Side-chain replacements in a minibinder against a DUF2249 protein

The target was a DUF2249 domain-containing protein from Gammaproteobacteria.

Target sequence: MEFVAIDVSELAPPEPMTVILTALANLEQGDCLLVTHRRQPFPLYEKLIQAGWAYHCQVHSDDHISLFIYRQIAQQLFEQHFNDRNFQSKG

Starting minibinder sequence: GKISKRDLIKFIQMAELYKDSASYIARLLKKKGGKEMSKEDKDKLEDTYADLKEDYDEMRKIIEKVLQ

The two are predicted to dock like this:
Amino acid sequence: MEFVAIDVSELAPPEPMTVILTALANLEQGDCLLVTHRRQPFPLYEKLIQAGWAYHCQVHSDDHISLFIYRQIAQQLFEQHFNDRNFQSKG
Amino acid sequence: GKISKRDLIKFIQMAELYKDSASYIARLLKKKGGKEMSKEDKDKLEDTYADLKEDYDEMRKIIEKVLQ
């Protein structure tokens, strides 16, 4: 599983959503999109699940998150690679 | 003034994002009617409200340009 990184934290609406959706459309089925964003896009989460995606969000601060988006069928692969790459914060 | 095709497309996109945020907030507030909001619910409200404000600000800029 490769982690494909994008950063939408400096973009104004509607650009963050456009960039995320375009990146998901181009993502290989076994890969993970890693999004740097200012805030959690909570309304997007329901749409992702309904479309066969899963997500995991790390909140670093009030205006800094890392959002991982991957296919639901790749859940076990994500968990393995996420742990192996030490994305988890201690504490 | 006139609205460009690009500004019209952008406005429609931001309006849909605004609607999604507003609907999400409405559902969150309705679910918690009369109850104390958890920290998790407050975080959801804060983030989604910030998105709603940014969507509105971008739409407002387009409308002000058209009204000039």

All structures and binding effects described here, however plausible, were computed rather than measured.

The first round made the binder replacements D20->L + Y24->P. D20 had formed a salt bridge with target K47, and Y24 had rested on target F42 and P43. The result was a large predicted loss, so the start remained the working design. No reliable binding pose emerged, probably because leucine gave up the charge pair and proline disturbed the binder's first helix.

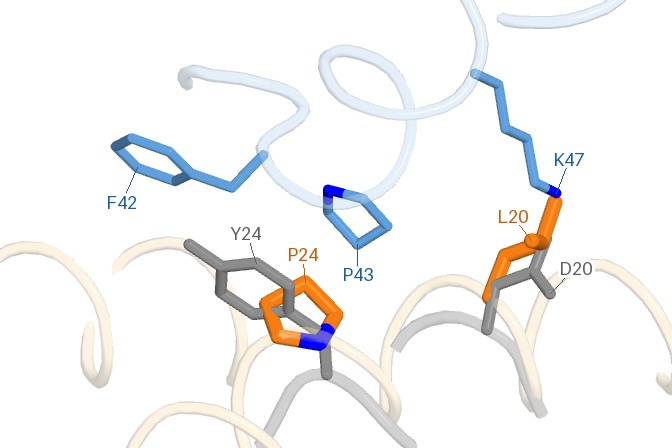
D20->L + Y24->P overlaid on the earlier pose, with old side chains gray, new ones orange, and target F42, P43 and K47 blue. In every panel, a dashed line is a polar contact in that particular model; only those that persist from model to model count as bonds in the text.

Round two tried Q13->W + K44->I + D47->Q. Q13 had touched target P14, and K44 target F42, while D47 had lain against target R39 and F42 and hydrogen-bonded to the backbone of target Q40. The variant was far inferior by the score and could not be placed with confidence. Glutamine may have been too long to keep the backbone bond.

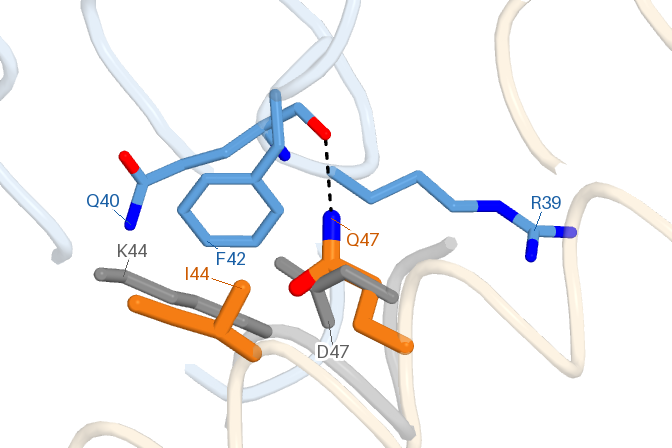
D47->Q + K44->I beside target R39, Q40 and F42.

In round three, Q13->L + D47->Y again altered the contacts with target P14 and with target R39, Q40 and F42. This variant was predicted to bind much more weakly. Its pose was uncertain, but a tyrosine ring might have crowded the space that held the small aspartate.

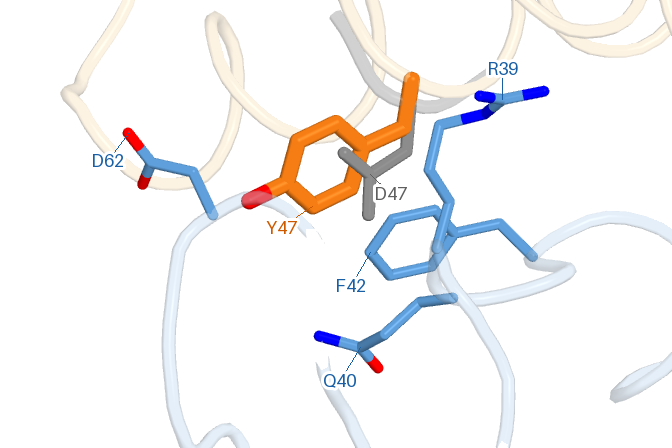
D47->Y among target R39, Q40, F42 and D62.

Round four combined D20->E + D55->W, changing the partner of target K47 and a residue that only grazed target P13. A predicted loss followed. E20 kept the salt bridge and leaned on target K47, and W55 settled against target P13, so the contacts did not explain the decline.

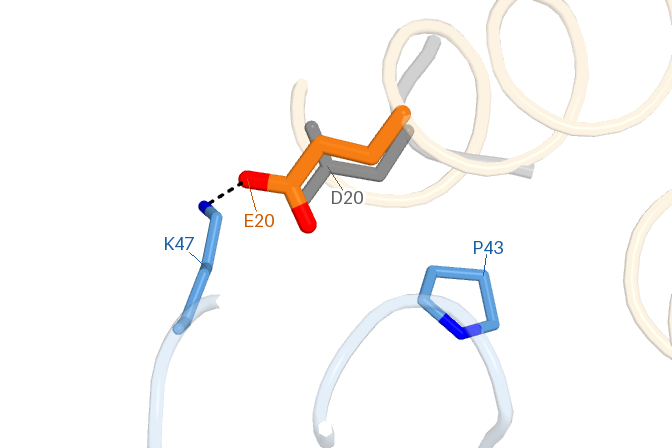
D20->E near target P43 and K47.

Round five introduced L17->R + K44->R. L17 had covered target P14 and M17, and K44 had lain along target F42. The pair was inferior by the score and gave no dependable pose. A charged arginine plausibly suited the nonpolar proline and methionine less well than leucine did.

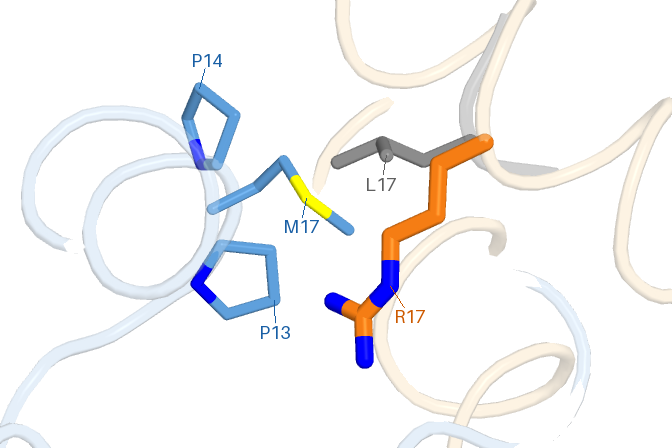
L17->R facing target P13, P14 and M17.

In round six, T48->S + D55->H changed the threonine resting on target P43 and the aspartate at the edge of target P13. The predicted loss was large, and the binding geometry was unresolved. Serine lacks threonine's methyl group, which may have mattered against the proline, although the histidine could also have been responsible.

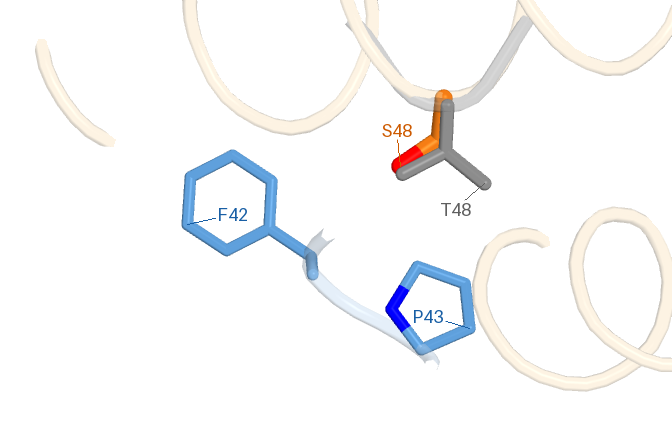
T48->S next to target F42 and P43.

Round seven tested M14->Y + D51->L. M14 had sat against target P13 and P14, and D51 had paired with target R39. The variant was predicted to bind far more weakly, with no convincing pose. Leucine could not balance the arginine's charge, and a rigid tyrosine may have fitted the prolines poorly.

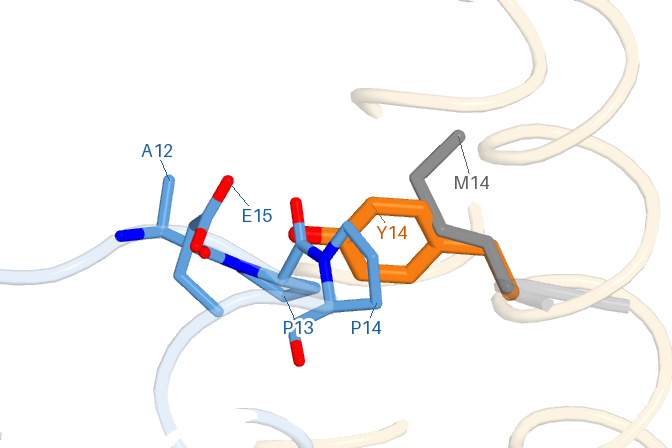
M14->Y overlaid on the earlier pose, by target A12, P13, P14 and E15.

Round eight made D20->W + K44->I + D47->E, at positions that had met target K47, target F42 and the target's R39, Q40 and F42 patch, respectively. By the score it was far inferior. No trustworthy complex was modelled; removing a salt bridge while lengthening the backbone-bonding side chain probably disturbed too much.

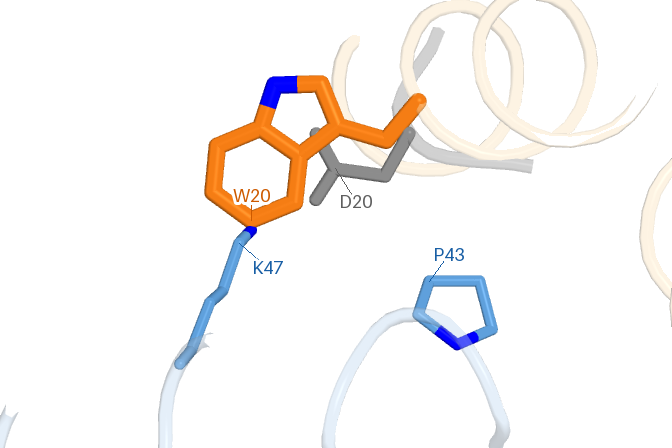
D20->W overlaid on the earlier pose, by target P43 and K47.

In round nine, K10->Y + Y24->R + D51->E replaced a lysine touching target P14, the ring on target F42 and P43, and an acid paired with target R39. A large predicted loss resulted, with the pose in doubt. Lost aromatic packing was one possible cause, but the three effects could not be separated.

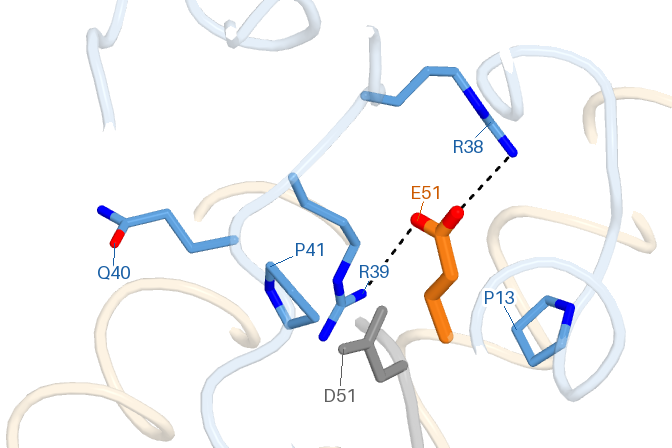
D51->E with target P13, R38, R39, Q40 and P41.

Round ten tried D47->W + A50->E + E58->Q. D47 had bonded to the target Q40 backbone, A50 had touched target R39, and E58 had touched target P13. The variant was predicted to bind much more weakly and found no reliable placement. Tryptophan's bulk at position 47 may have held the surfaces apart.

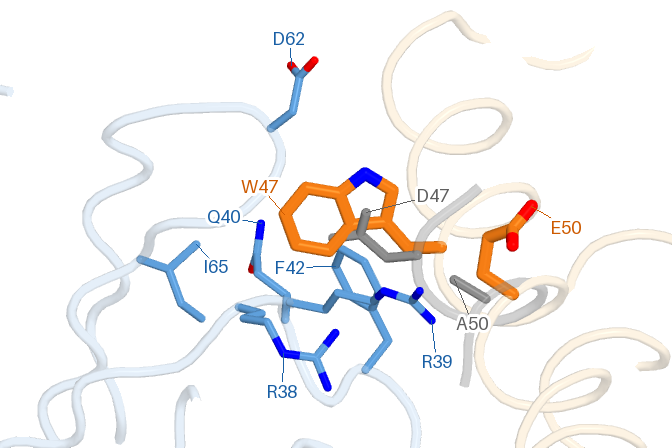
D47->W + A50->E among target R38, R39, Q40, F42, D62 and I65.

Round eleven, still built on the start, made M14->L + A50->L + E58->S. M14 had contacted target P13 and P14, A50 target R39, and E58 target P13. This brought a predicted gain and became the working design. Both leucines kept their predecessors' partners, while S58 hydrogen-bonded to the backbone of target P13. Helix-friendly leucine packing and the new bond may each have helped.

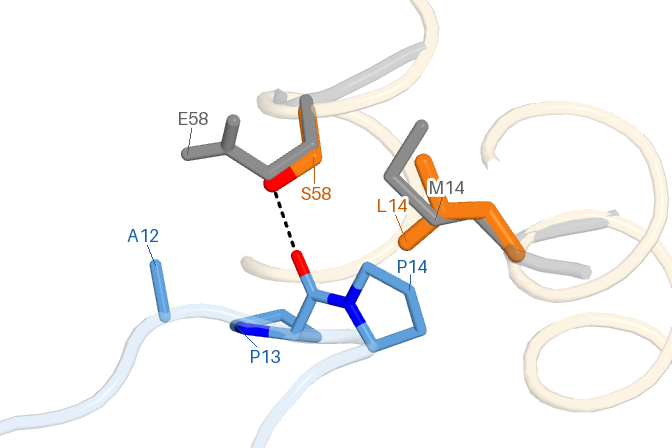
M14->L + E58->S around target A12, P13 and P14.

Round twelve tested D47->F + E54->Y. D47 had lain against target R39 and F42, while E54 had touched target P13 and formed salt bridges with target R38 and R39. The variant was far inferior to the working design by the score, and its pose was uncertain. Exchanging acids for rings probably left the arginines poorly compensated.

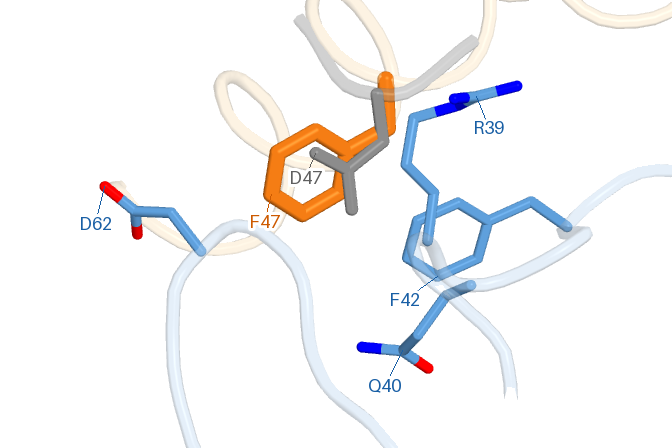
D47->F near target R39, Q40, F42 and D62.

In round thirteen, D43->V + E46->R changed two acids on the binder's second helix, neither in steady contact with the target. The variant was predicted to bind more tightly and was carried forward. V43 met target F42, R46 lay against target D62 in a salt bridge, and binder D47 recovered its bond to the target Q40 backbone, absent since round eleven. The gain likely came from extending the interface with matching chemistry, nonpolar on aromatic and positive on negative.

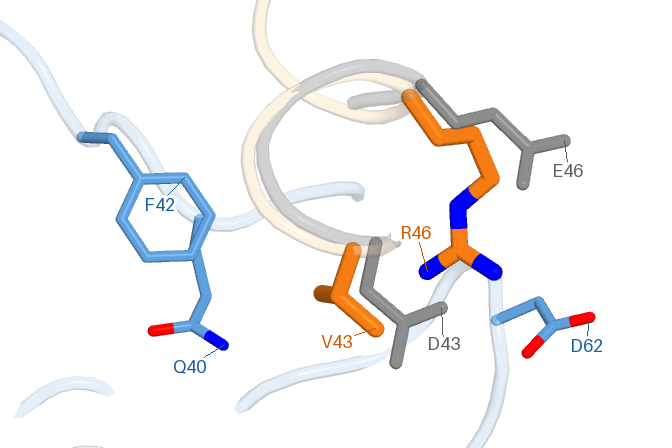
D43->V + E46->R opposite target Q40, F42 and D62.

Round fourteen made L14->D + D47->V + D51->A. L14 had covered target P13 and P14, D47 had bonded to target Q40, and D51 had paired with target R39. The predicted loss was large. D14 reached only target P14; V47 and A51 still touched the target but made neither polar link; and binder V43 and R46 lost their contacts. Nonpolar contact apparently could not substitute for those links, and a charge beside the prolines may have added to the cost.

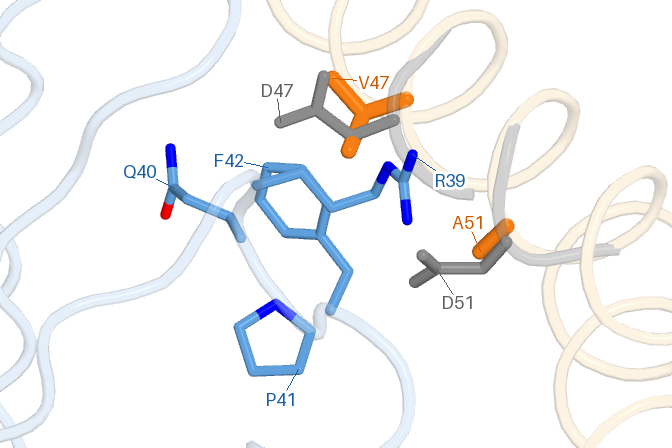
D47->V + D51->A along target R39, Q40, P41 and F42.

Round fifteen tried K10->V + V43->M, where the old residues had touched target P14 and F42, respectively. The score was essentially unchanged, and the working design was retained. V10 still met target P14, while M43 only brushed target Q40, F42 and V59. Both positions seemed tolerant, unless opposing effects had cancelled.

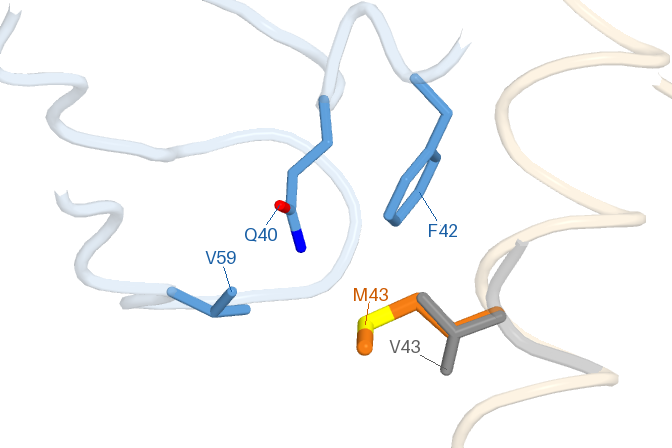
V43->M beside target Q40, F42 and V59.

In round sixteen, Q13->L + Y24->F + D47->N altered a contact with target P14, the ring on target F42 and P43, and the partner of the target Q40 backbone. The variant was predicted to bind more weakly. All three new residues kept their packing, and binder K10 gained a salt bridge with target E15, but N47 lacked the backbone bond and binder R46 fitted less closely against target D62. The missing bond or the missing tyrosine hydroxyl could have been the cause.

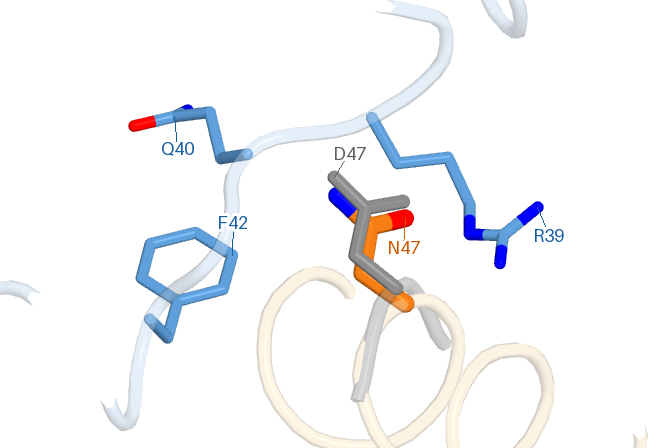
D47->N against target R39, Q40 and F42.

Round seventeen combined V43->S + D51->E. V43 had rested on target F42, and D51 had paired with target R39. Superior by the score, this variant became the working design. S43 scarcely reached target F42, but E51 both paired with target R39 and lay along it, while binder L50 lost contact with that arginine. Binder K10 bridged to target E15, and binder R46 exchanged its salt bridge with target D62 for a backbone hydrogen bond. Glutamate's extra reach plausibly helped, which would place the loss in round nine on its companion replacements.

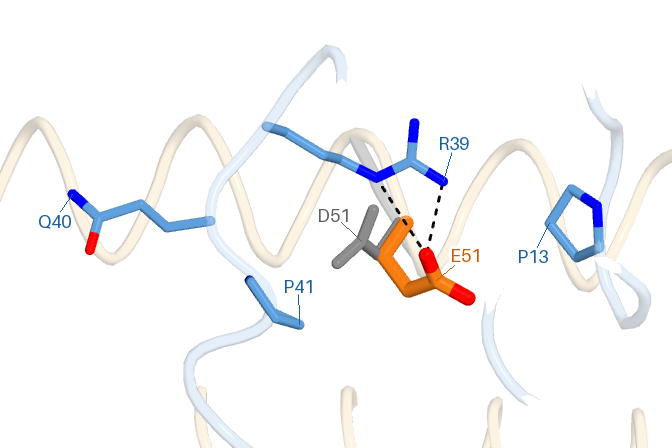
D51->E next to target P13, R39, Q40 and P41.

Round eighteen made Y24->F + E51->D, changing the ring on target F42 and P43 and the acid lying along target R39. A large predicted loss left the working design in place. F24 kept the ring's contacts, D51 kept only the salt bridge, and binder L50 returned to target R39. The shorter acid may have cost packing, but phenylalanine had also appeared in the loss of round sixteen, so the hydroxyl might have mattered in a way the contacts did not show.

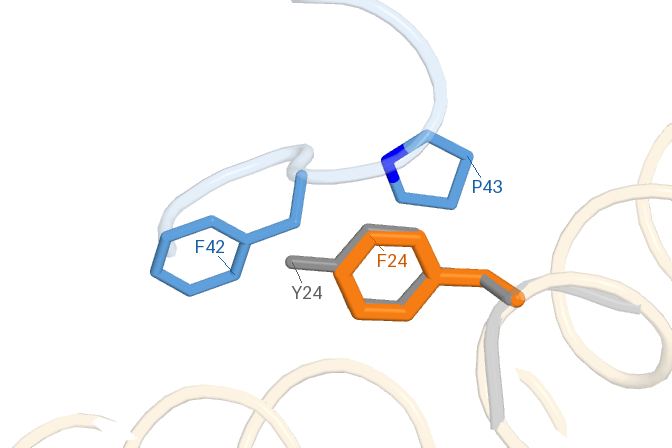
Y24->F over target F42 and P43.

The best design overall came from round seventeen and carried M14->L + D43->S + E46->R + A50->L + D51->E + E58->S. It was far superior to the start by the score, and its interface was modelled with confidence.

Final sequence: GKISKRDLIKFIQLAELYKDSASYIARLLKKKGGKEMSKEDKSKLRDTYLELKEDYDSMRKIIEKVLQ

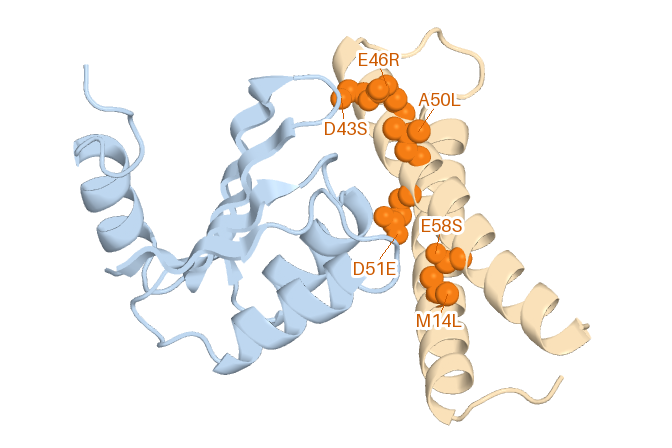
The whole final complex, with the target pale blue, the binder pale orange, and side chains that differ from the start as orange spheres.

The predictions favored a binder that covered two nonpolar patches and matched the charges around them. Binder L14 and L17, flanked by K10 and Q13, covered the target's P13, P14 and M17 patch, while binder Y24, K44 and T48 covered target F42 and P43. Glutamates at binder positions 51 and 54 suited target R39, with the latter also reaching target R38. Binder K10, D20 and R27 paired with target E15, K47 and E46, respectively, and binder R46, D47 and S58 bonded to the target backbone at D62, Q40 and P13.

The predictions disfavored every variant that replaced binder D47 or Y24, put a charge at position 14 or 17, or removed the acid at 20, 51 or 54, whereas position 43 accepted varied side chains. Because replacements always came in groups, each of these single-position preferences remained an inference.